# Substitutions in a minibinder against a spider MATH domain-containing protein

Target, a MATH domain-containing protein from Araneidae: MASNAKDFQIVFRDQKENPDGHEVNYSFTVQRSDGAEMRSFSLDFDTTCAAPSSWSFGFFYEKVPETGKISCSVTLSRKDSGEHILDVFALVTFLDADGRVARCSESICSGRMAAGDVKEGTINANDAADLINQRLAVQISVNISNCHRSMIRVL

Starting minibinder, 67 residues: MEIRQDGDVLTITLRDGGSRRTFEGEIISLEVLILFLEYMLERVSDEDNRREIRRMLRRAERELRRQ

In silico complex, binder last:
């Protein structure tokens, strides 16, 4: 669950186990507090498989003074000490009040990650009054693969 | 479909298209339960699973109206 005030953020999570790895999804809402503010929170998750891994996803947003636009920064940290290298792809999607995509990151955290690695990304959201003053819906998808190695693939 | 609750945390595990999926959320009210079930419905494809989720959604909506 999110580490910030739970009464104002709804966090749903799912994990789908695929033949090659895991898809971990989060959906949450952020309600802007009064004033010009920055908000941050983190989500921890684990995969359970033959080559398990542990992760921390950090989300941080602020209003950019010059343009009024919302700037979002994300981090994905691999916390386990396993020696295996994993393929990771993370995507963050912002949704408007109707559930339509308002902004999507193309490549926030993409590539190979060894234990202890951290990857960062920045997303500039639209500066619409509706986004600033309404429930901001965010969806995060983290695909972690190369951890369900099949003997059939080796042969 | 397996449903497990630990305090306010609800966990639902199901098989959908050959994949095992585990959904989790902190459900502190009927309103949040409805949002959680809608979240699941957006992601589940098997019609048997969808039918069951819709049944749970209708029950939650009915219970909310009784409050």
């Amino acid at each position: 669950m999110a580490s910030n005030a739970k009464d104002f953020q709804i966090v749903f999570r799912d994990q789908k186990e695929n033949p090659d790895g895991h898809e971990v999804n989060y959906s949450f809402t952020v309600q802007r507090s009064d004033g010009a503010e920055m908000r941050s929170f983190s989500l921890d998750f684990d995969t359970t498989c033959a080559a398990p891994s542990s992760w921390s996803f950090g989300f941080f947003y602020e209003k950019v003074p010059e343009t009024g636009k919302i700037s979002c920064s994300v981090t994905l940290s691999r916390k386990d000490s396993g020696e295996h290298i994993l393929d990771v792809f993370a995507l963050v999607t912002f949704l408007d009040a109707d559930g339509r995509v308002a902004r999507c990151s193309e490549s926030i955290c993409s590539g190979r990650m060894a234990a202890g690695d951290v990857k960062e990304g920045t997303i500039n959201a639209n500066d619409a009054a509706d986004l600033i003053n309404q429930r901001l819906a965010v969806q995060i998808s983290v695909n972690i693969s190369n951890c369900h190695r099949s003997m059939i693939r080796v042969l | 479909m397996e449903i497990r609750q630990d305090g306010d945390v609800l966990t639902i595990t199901l098989r959908d298209g050959g994949s095992r999926r585990t959904f989790e959320g902190e459900i502190i009210s009927l309103e949040v339960l409805i949002l959680f079930l809608e979240y699941m419905l957006e992601r589940v494809s098997d019609e048997d699973n969808r039918r069951e989720i819709r049944r749970m959604l209708r029950r939650a909506e009915r219970e909310l109206r009784r409050q």

The site centres on the target strand spanning Ile10 to Asn18. Binder strand 3 pairs with it through backbone hydrogen bonds, while binder helix 1 covers target Phe12 and reaches target Asp14. Below, residues belong to the binder unless marked as the target's.

All structures and binding effects here are computed predictions, not experimental findings. Each step modifies the working design, the best so far, and is compared with it.

## p.Thr22Arg + p.Phe23Asn + p.Glu24Tyr + p.Phe36Val

Thr22 and Glu24 pair with the backbone of target Gln15 and Arg13, and Glu24 also forms a salt bridge to the latter. Phe23 rests against target Asp14, and Phe36 against target Phe12. The substitutions are predicted to weaken binding greatly. No reliable complex emerges, possibly because two aromatic contacts and a charge pair disappear together.

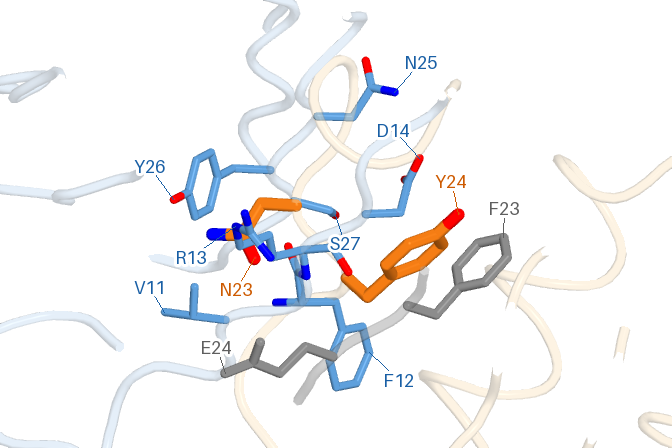
Overlay of p.Glu24Tyr + p.Phe23Asn on the earlier pose, with old side chains gray, new ones orange and target residues, including Arg13 and Asp14, blue. The close-ups each come from a single predicted structure, whose polar contacts are dashed; only those that persist from model to model count as bonds in the text.

## p.Gly25Trp + p.Leu35Ile

Gly25 grazes target Val11 and Phe12, and Leu35 contacts target Phe12. This variant is far less likely to bind, by the model, which cannot place it with confidence. Tryptophan may crowd the paired strands, although its effect is not separable from isoleucine's.

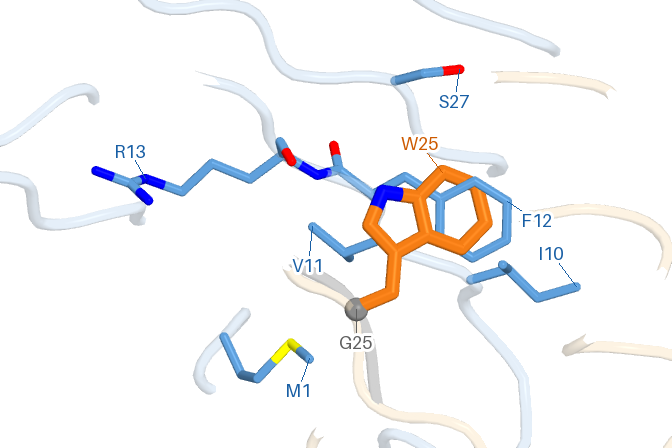
Overlay of p.Gly25Trp on the earlier pose, near target Val11 and Phe12.

## p.Glu2Val + p.Gly17Asp

Neither Glu2, in strand 1, nor Gly17, in a loop, touches the target consistently. The pair is predicted to boost binding and enters the working design. The new residues make no lasting contact either, so contacts do not explain the gain.

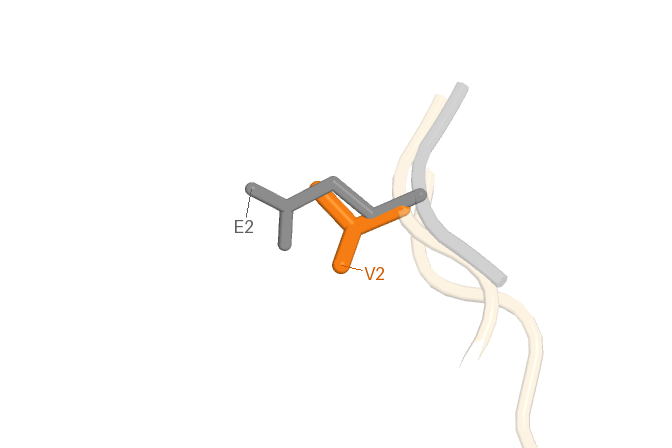
The site of p.Glu2Val, with no target residue close enough to draw.

## p.Arg20Glu + p.Phe36Ile

Arg20 holds target Glu17 by a backbone hydrogen bond and a salt bridge, while Phe36 lies against target Phe12. Replacing both is expected to reduce affinity sharply. No dependable pose remains; repulsion between the glutamates and loss of the ring are both plausible causes.

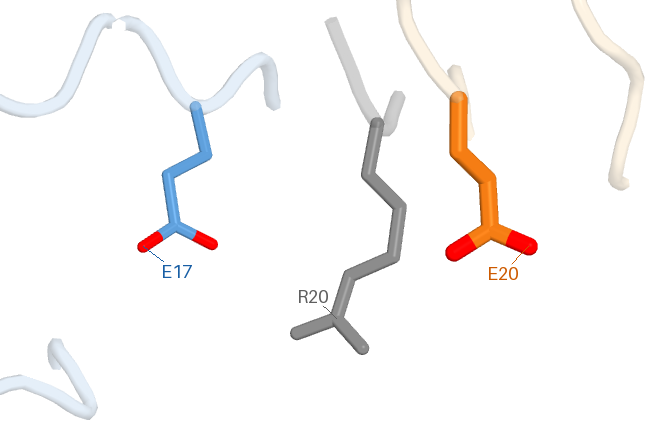
The substitution p.Arg20Glu beside target Glu17.

## p.Ile27Glu + p.Tyr39Leu

Loop residue Ile27 brushes target Phe12. Tyr39, on helix 1, contacts target Phe12, Asp14 and Ser27, hydrogen bonding to the aspartate. The variant is predicted to bind much more weakly. It docks differently, with neither new residue steadily engaged, perhaps because leucine cannot span the surface that tyrosine covers.

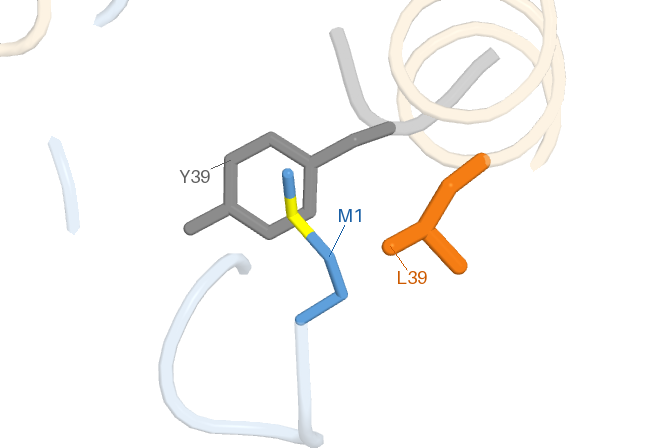
The substitution p.Tyr39Leu near target Met1, with the old binder overlaid on the new pose.

## p.Ser19Arg + p.Phe36Val

Ser19 touches target Lys16 and hydrogen bonds to the backbone of target Glu17; Phe36 meets target Phe12. The change is predicted to diminish binding. In a shifted pose, Arg19 lies along target Glu17, Asn18 and Pro19, and Val36 only skims target Phe12. Val32 and Leu35 leave that ring, Leu35 meets target Phe8, and Tyr39 loses target Ser27. Valine may be too small to keep the helix seated.

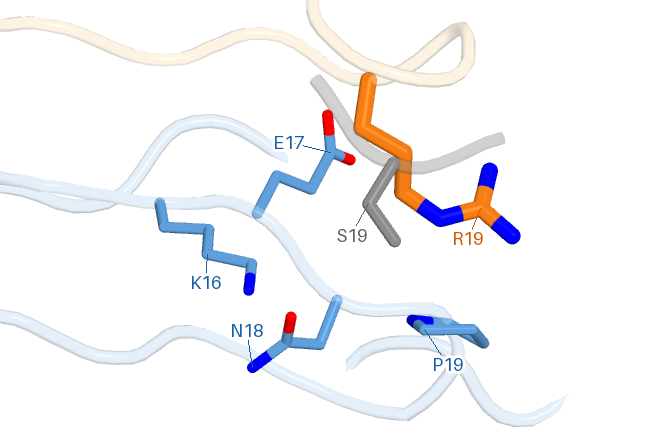
The substitution p.Ser19Arg alongside target Lys16 to Pro19.

## p.Ser19Leu + p.Arg20Ala + p.Glu24Pro + p.Phe36Met

Ser19 and Arg20 engage target Glu17, Glu24 engages target Arg13, and Phe36 covers target Phe12. Predicted binding weakens severely, and the binder has no credible placement. Two salt bridges become impossible, and proline, lacking an amide hydrogen, probably disrupts strand pairing.

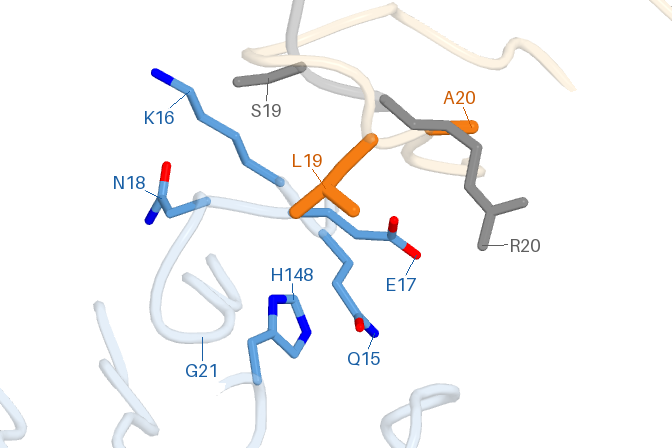
Overlay of p.Ser19Leu + p.Arg20Ala on the earlier pose, near target Lys16 and Glu17.

## p.Phe23Arg + p.Glu26Asn

On strand 3, Phe23 leans on target Asp14 and Glu26 scarcely reaches target Val11. By the model, the variant is much less likely to bind. Its position is unresolved. Although arginine could pair with aspartate, the ring's packing may matter more here.

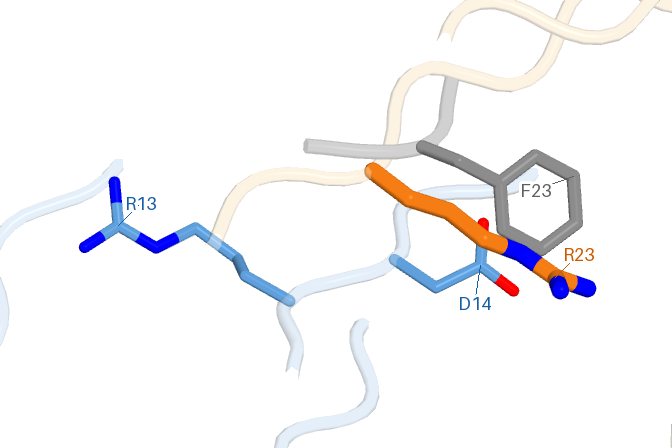
The substitution p.Phe23Arg beside target Arg13 and Asp14.

## p.Arg20Gln + p.Thr22Leu + p.Val32Thr + p.Leu35Phe

Arg20 and Thr22 pair with target Glu17 and Gln15, while Val32 and Leu35 contact target Phe12. The set is expected to reduce affinity. Both backbone bonds persist, and Thr32 and Phe35 each touch target Ile10 and Phe12. Losing the salt bridge to target Glu17 may outweigh that broader packing.

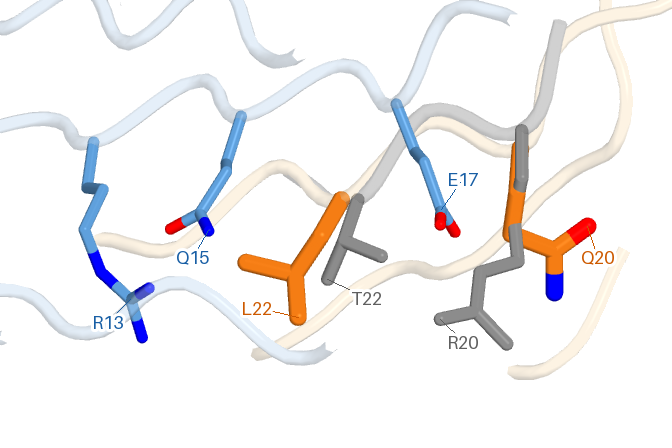
The substitutions p.Arg20Gln + p.Thr22Leu with target Arg13, Gln15 and Glu17.

## p.Thr22Asn + p.Leu35Asn

Thr22 bonds to the backbone of target Gln15, and Leu35 sits against target Phe12. With two asparagines, the design is predicted to bind more weakly. Both contacts survive, but asparagine generally favors strands less than threonine does and probably suits an aromatic neighbour less than leucine does.

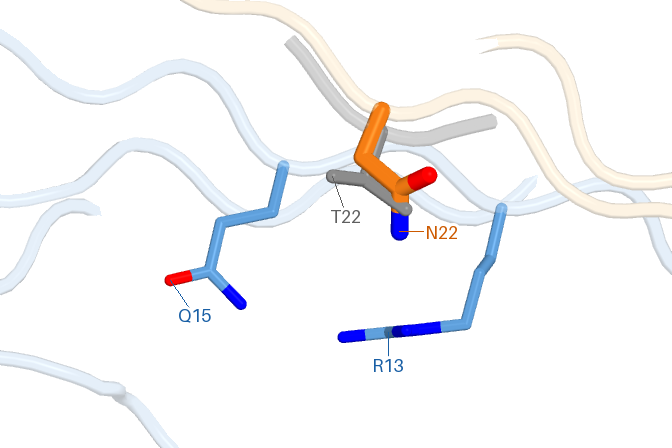
The substitution p.Thr22Asn near target Arg13 and Gln15.

## p.Gly25Ala + p.Ile28Thr + p.Leu35Glu + p.Glu38Gln

Leu35 contacts target Phe12, which Gly25 only grazes; Ile28 and Glu38 have no regular target partner. Together the substitutions are predicted to diminish binding. Ala25 and Glu35 both meet target Phe12, and placing a carboxylate against that nonpolar ring is a likely cost.

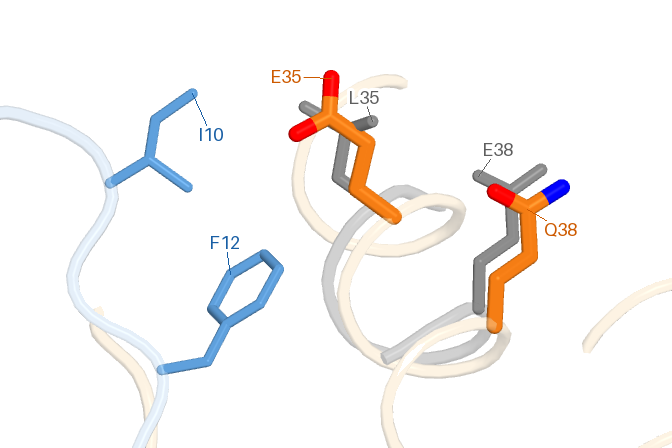
The substitutions p.Leu35Glu + p.Glu38Gln with target Ile10 and Phe12.

## p.Ile27Thr + p.Ile28Pro

In the loop before helix 1, Ile27 lightly touches target Phe12 and Ile28 makes no persistent target contact. The variant is predicted to bind more tightly and becomes the working design. Neither new residue steadily engages the target, leaving the gain unexplained by contacts; proline might stiffen the loop.

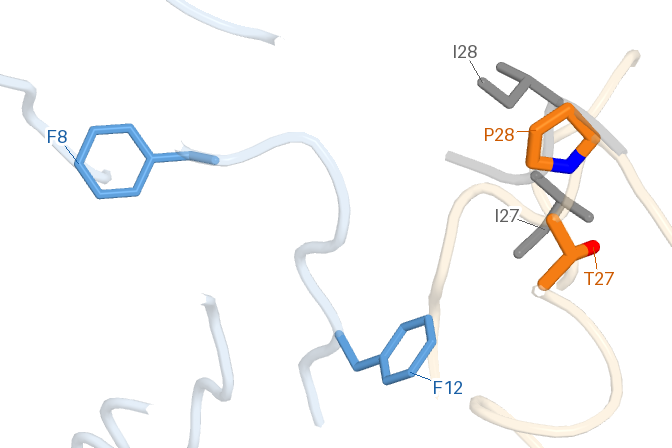
The substitutions p.Ile27Thr + p.Ile28Pro with target Phe8 and Phe12.

## p.Glu24Gln + p.Leu35Phe + p.Leu37Tyr + p.Tyr39Phe

Glu24 forms a salt bridge with target Arg13, Leu35 touches target Phe12, and Leu37 lacks a stable target partner. Tyr39 contacts target Phe12, Arg13 and Ser27 and hydrogen bonds to target Asp14. The combination is expected to enhance affinity, and all four substitutions are carried forward.

Gln24 keeps its backbone bond and packing with target Arg13, trading the salt bridge for a hydrogen bond. Phe35 spans target Ile10 and Phe12. Phe39 retains tyrosine's packing partners, and both it and Arg43 now press against target Asp14. Broader packing may be responsible, but no substitution is isolated, and Phe35 also appears in an earlier, unfavorable set.

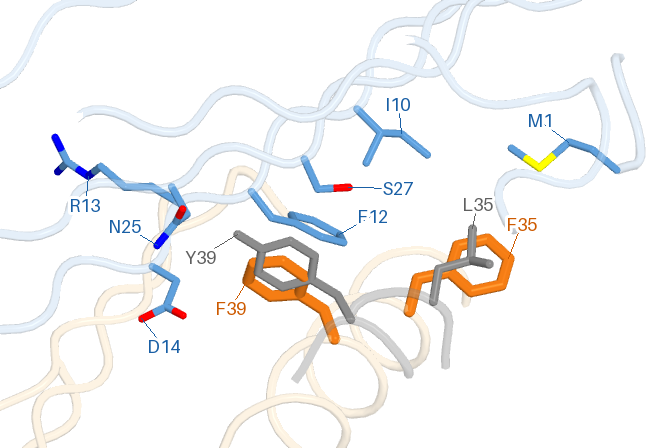
The substitutions p.Tyr39Phe + p.Leu35Phe with target Ile10, Phe12, Asp14 and Ser27.

## p.Phe36Leu + p.Phe39Tyr

Both phenylalanines contact target Phe12, and Phe39 also reaches target Arg13, Asp14 and Ser27. This step is predicted to weaken binding greatly. Leu36 still touches target Phe12. Tyr39 gains a hydrogen bond to target Ser27 but loses target Arg13, and Arg43 no longer packs against target Asp14. Since earlier working designs accommodate Tyr39, the missing ring at 36 may be the larger cost.

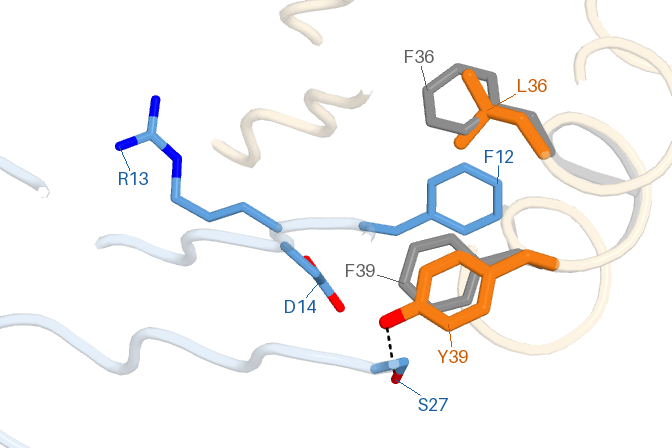
The substitutions p.Phe39Tyr + p.Phe36Leu with target Phe12, Arg13, Asp14 and Ser27.

## p.Phe23Arg + p.Phe35Leu

Phe23 abuts target Asp14, and Phe35 covers target Ile10 and Phe12. Expected affinity falls steeply, with no well-defined complex. Earlier working designs carry Leu35, so suspicion falls mainly on Arg23, which again accompanies loss of the pose.

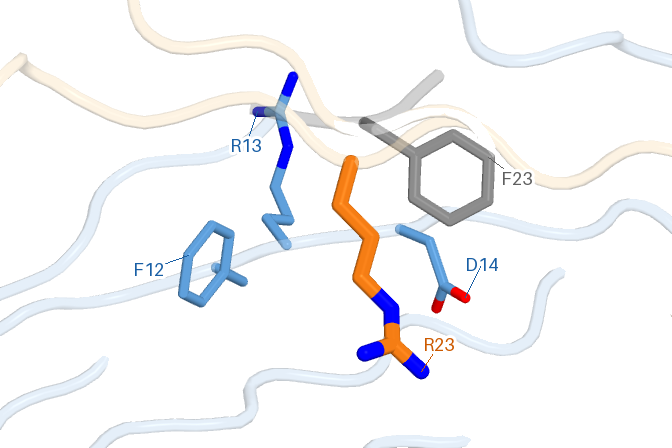
The substitution p.Phe23Arg near target Phe12, Arg13 and Asp14.

## p.Arg21Tyr + p.Gln24Tyr + p.Phe36Lys + p.Phe39Val

Arg21 forms a salt bridge with target Asp14 and touches target Lys16. Gln24 bonds to target Arg13, while Phe36 and Phe39 contact target Phe12. The model finds this variant far less likely to bind and gives no trustworthy pose. Removing a salt bridge while replacing two helix rings with a charge and a short side chain probably undermines both halves of the interface.

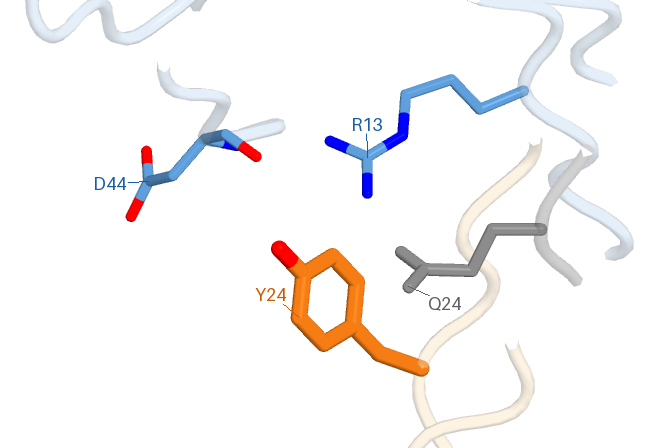
Overlay of p.Gln24Tyr on the earlier pose, near target Arg13 and Asp44.

## The resulting design

The best design carries p.Glu2Val + p.Gly17Asp + p.Glu24Gln + p.Ile27Thr + p.Ile28Pro + p.Leu35Phe + p.Leu37Tyr + p.Tyr39Phe. It is predicted to bind much more tightly than the starting design, through a confidently modelled interface.

Final sequence: MVIRQDGDVLTITLRDDGSRRTFQGETPSLEVLIFFYEFMLERVSDEDNRREIRRMLRRAERELRRQ

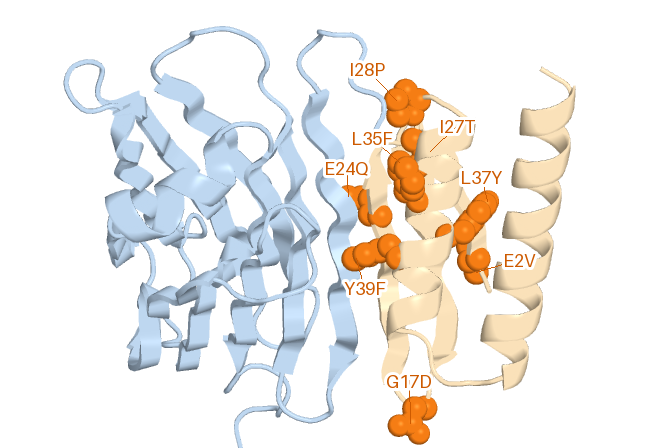
The final complex, with the target pale blue, the binder pale orange and side chains differing from the start as orange spheres.

## What this target wants from a binder

The predictions favor a strand whose positions 20, 22 and 24 pair with the backbone of target Glu17, Gln15 and Arg13. The preferred side chains there are arginine, threonine and either glutamine or glutamate. Ser19 adds a hydrogen bond, while Arg21, Phe23 and Arg43 surround target Asp14 with positive charge and an aromatic face.

On the helix, they favor a nonpolar cluster around target Phe12: Val32, Phe35, Phe36 and Phe39. Positions without steady target contacts also deserve attention, as the pairs Val2 with Asp17 and Thr27 with Pro28 improve predicted binding.

Because substitutions always come in groups, individual preferences remain inferences. The predictions argue most consistently against replacing Phe23 or Phe36. They also disfavor sets that remove Arg20, put proline at 24 or tryptophan at 25, make position 35 polar, or take the ring from position 39.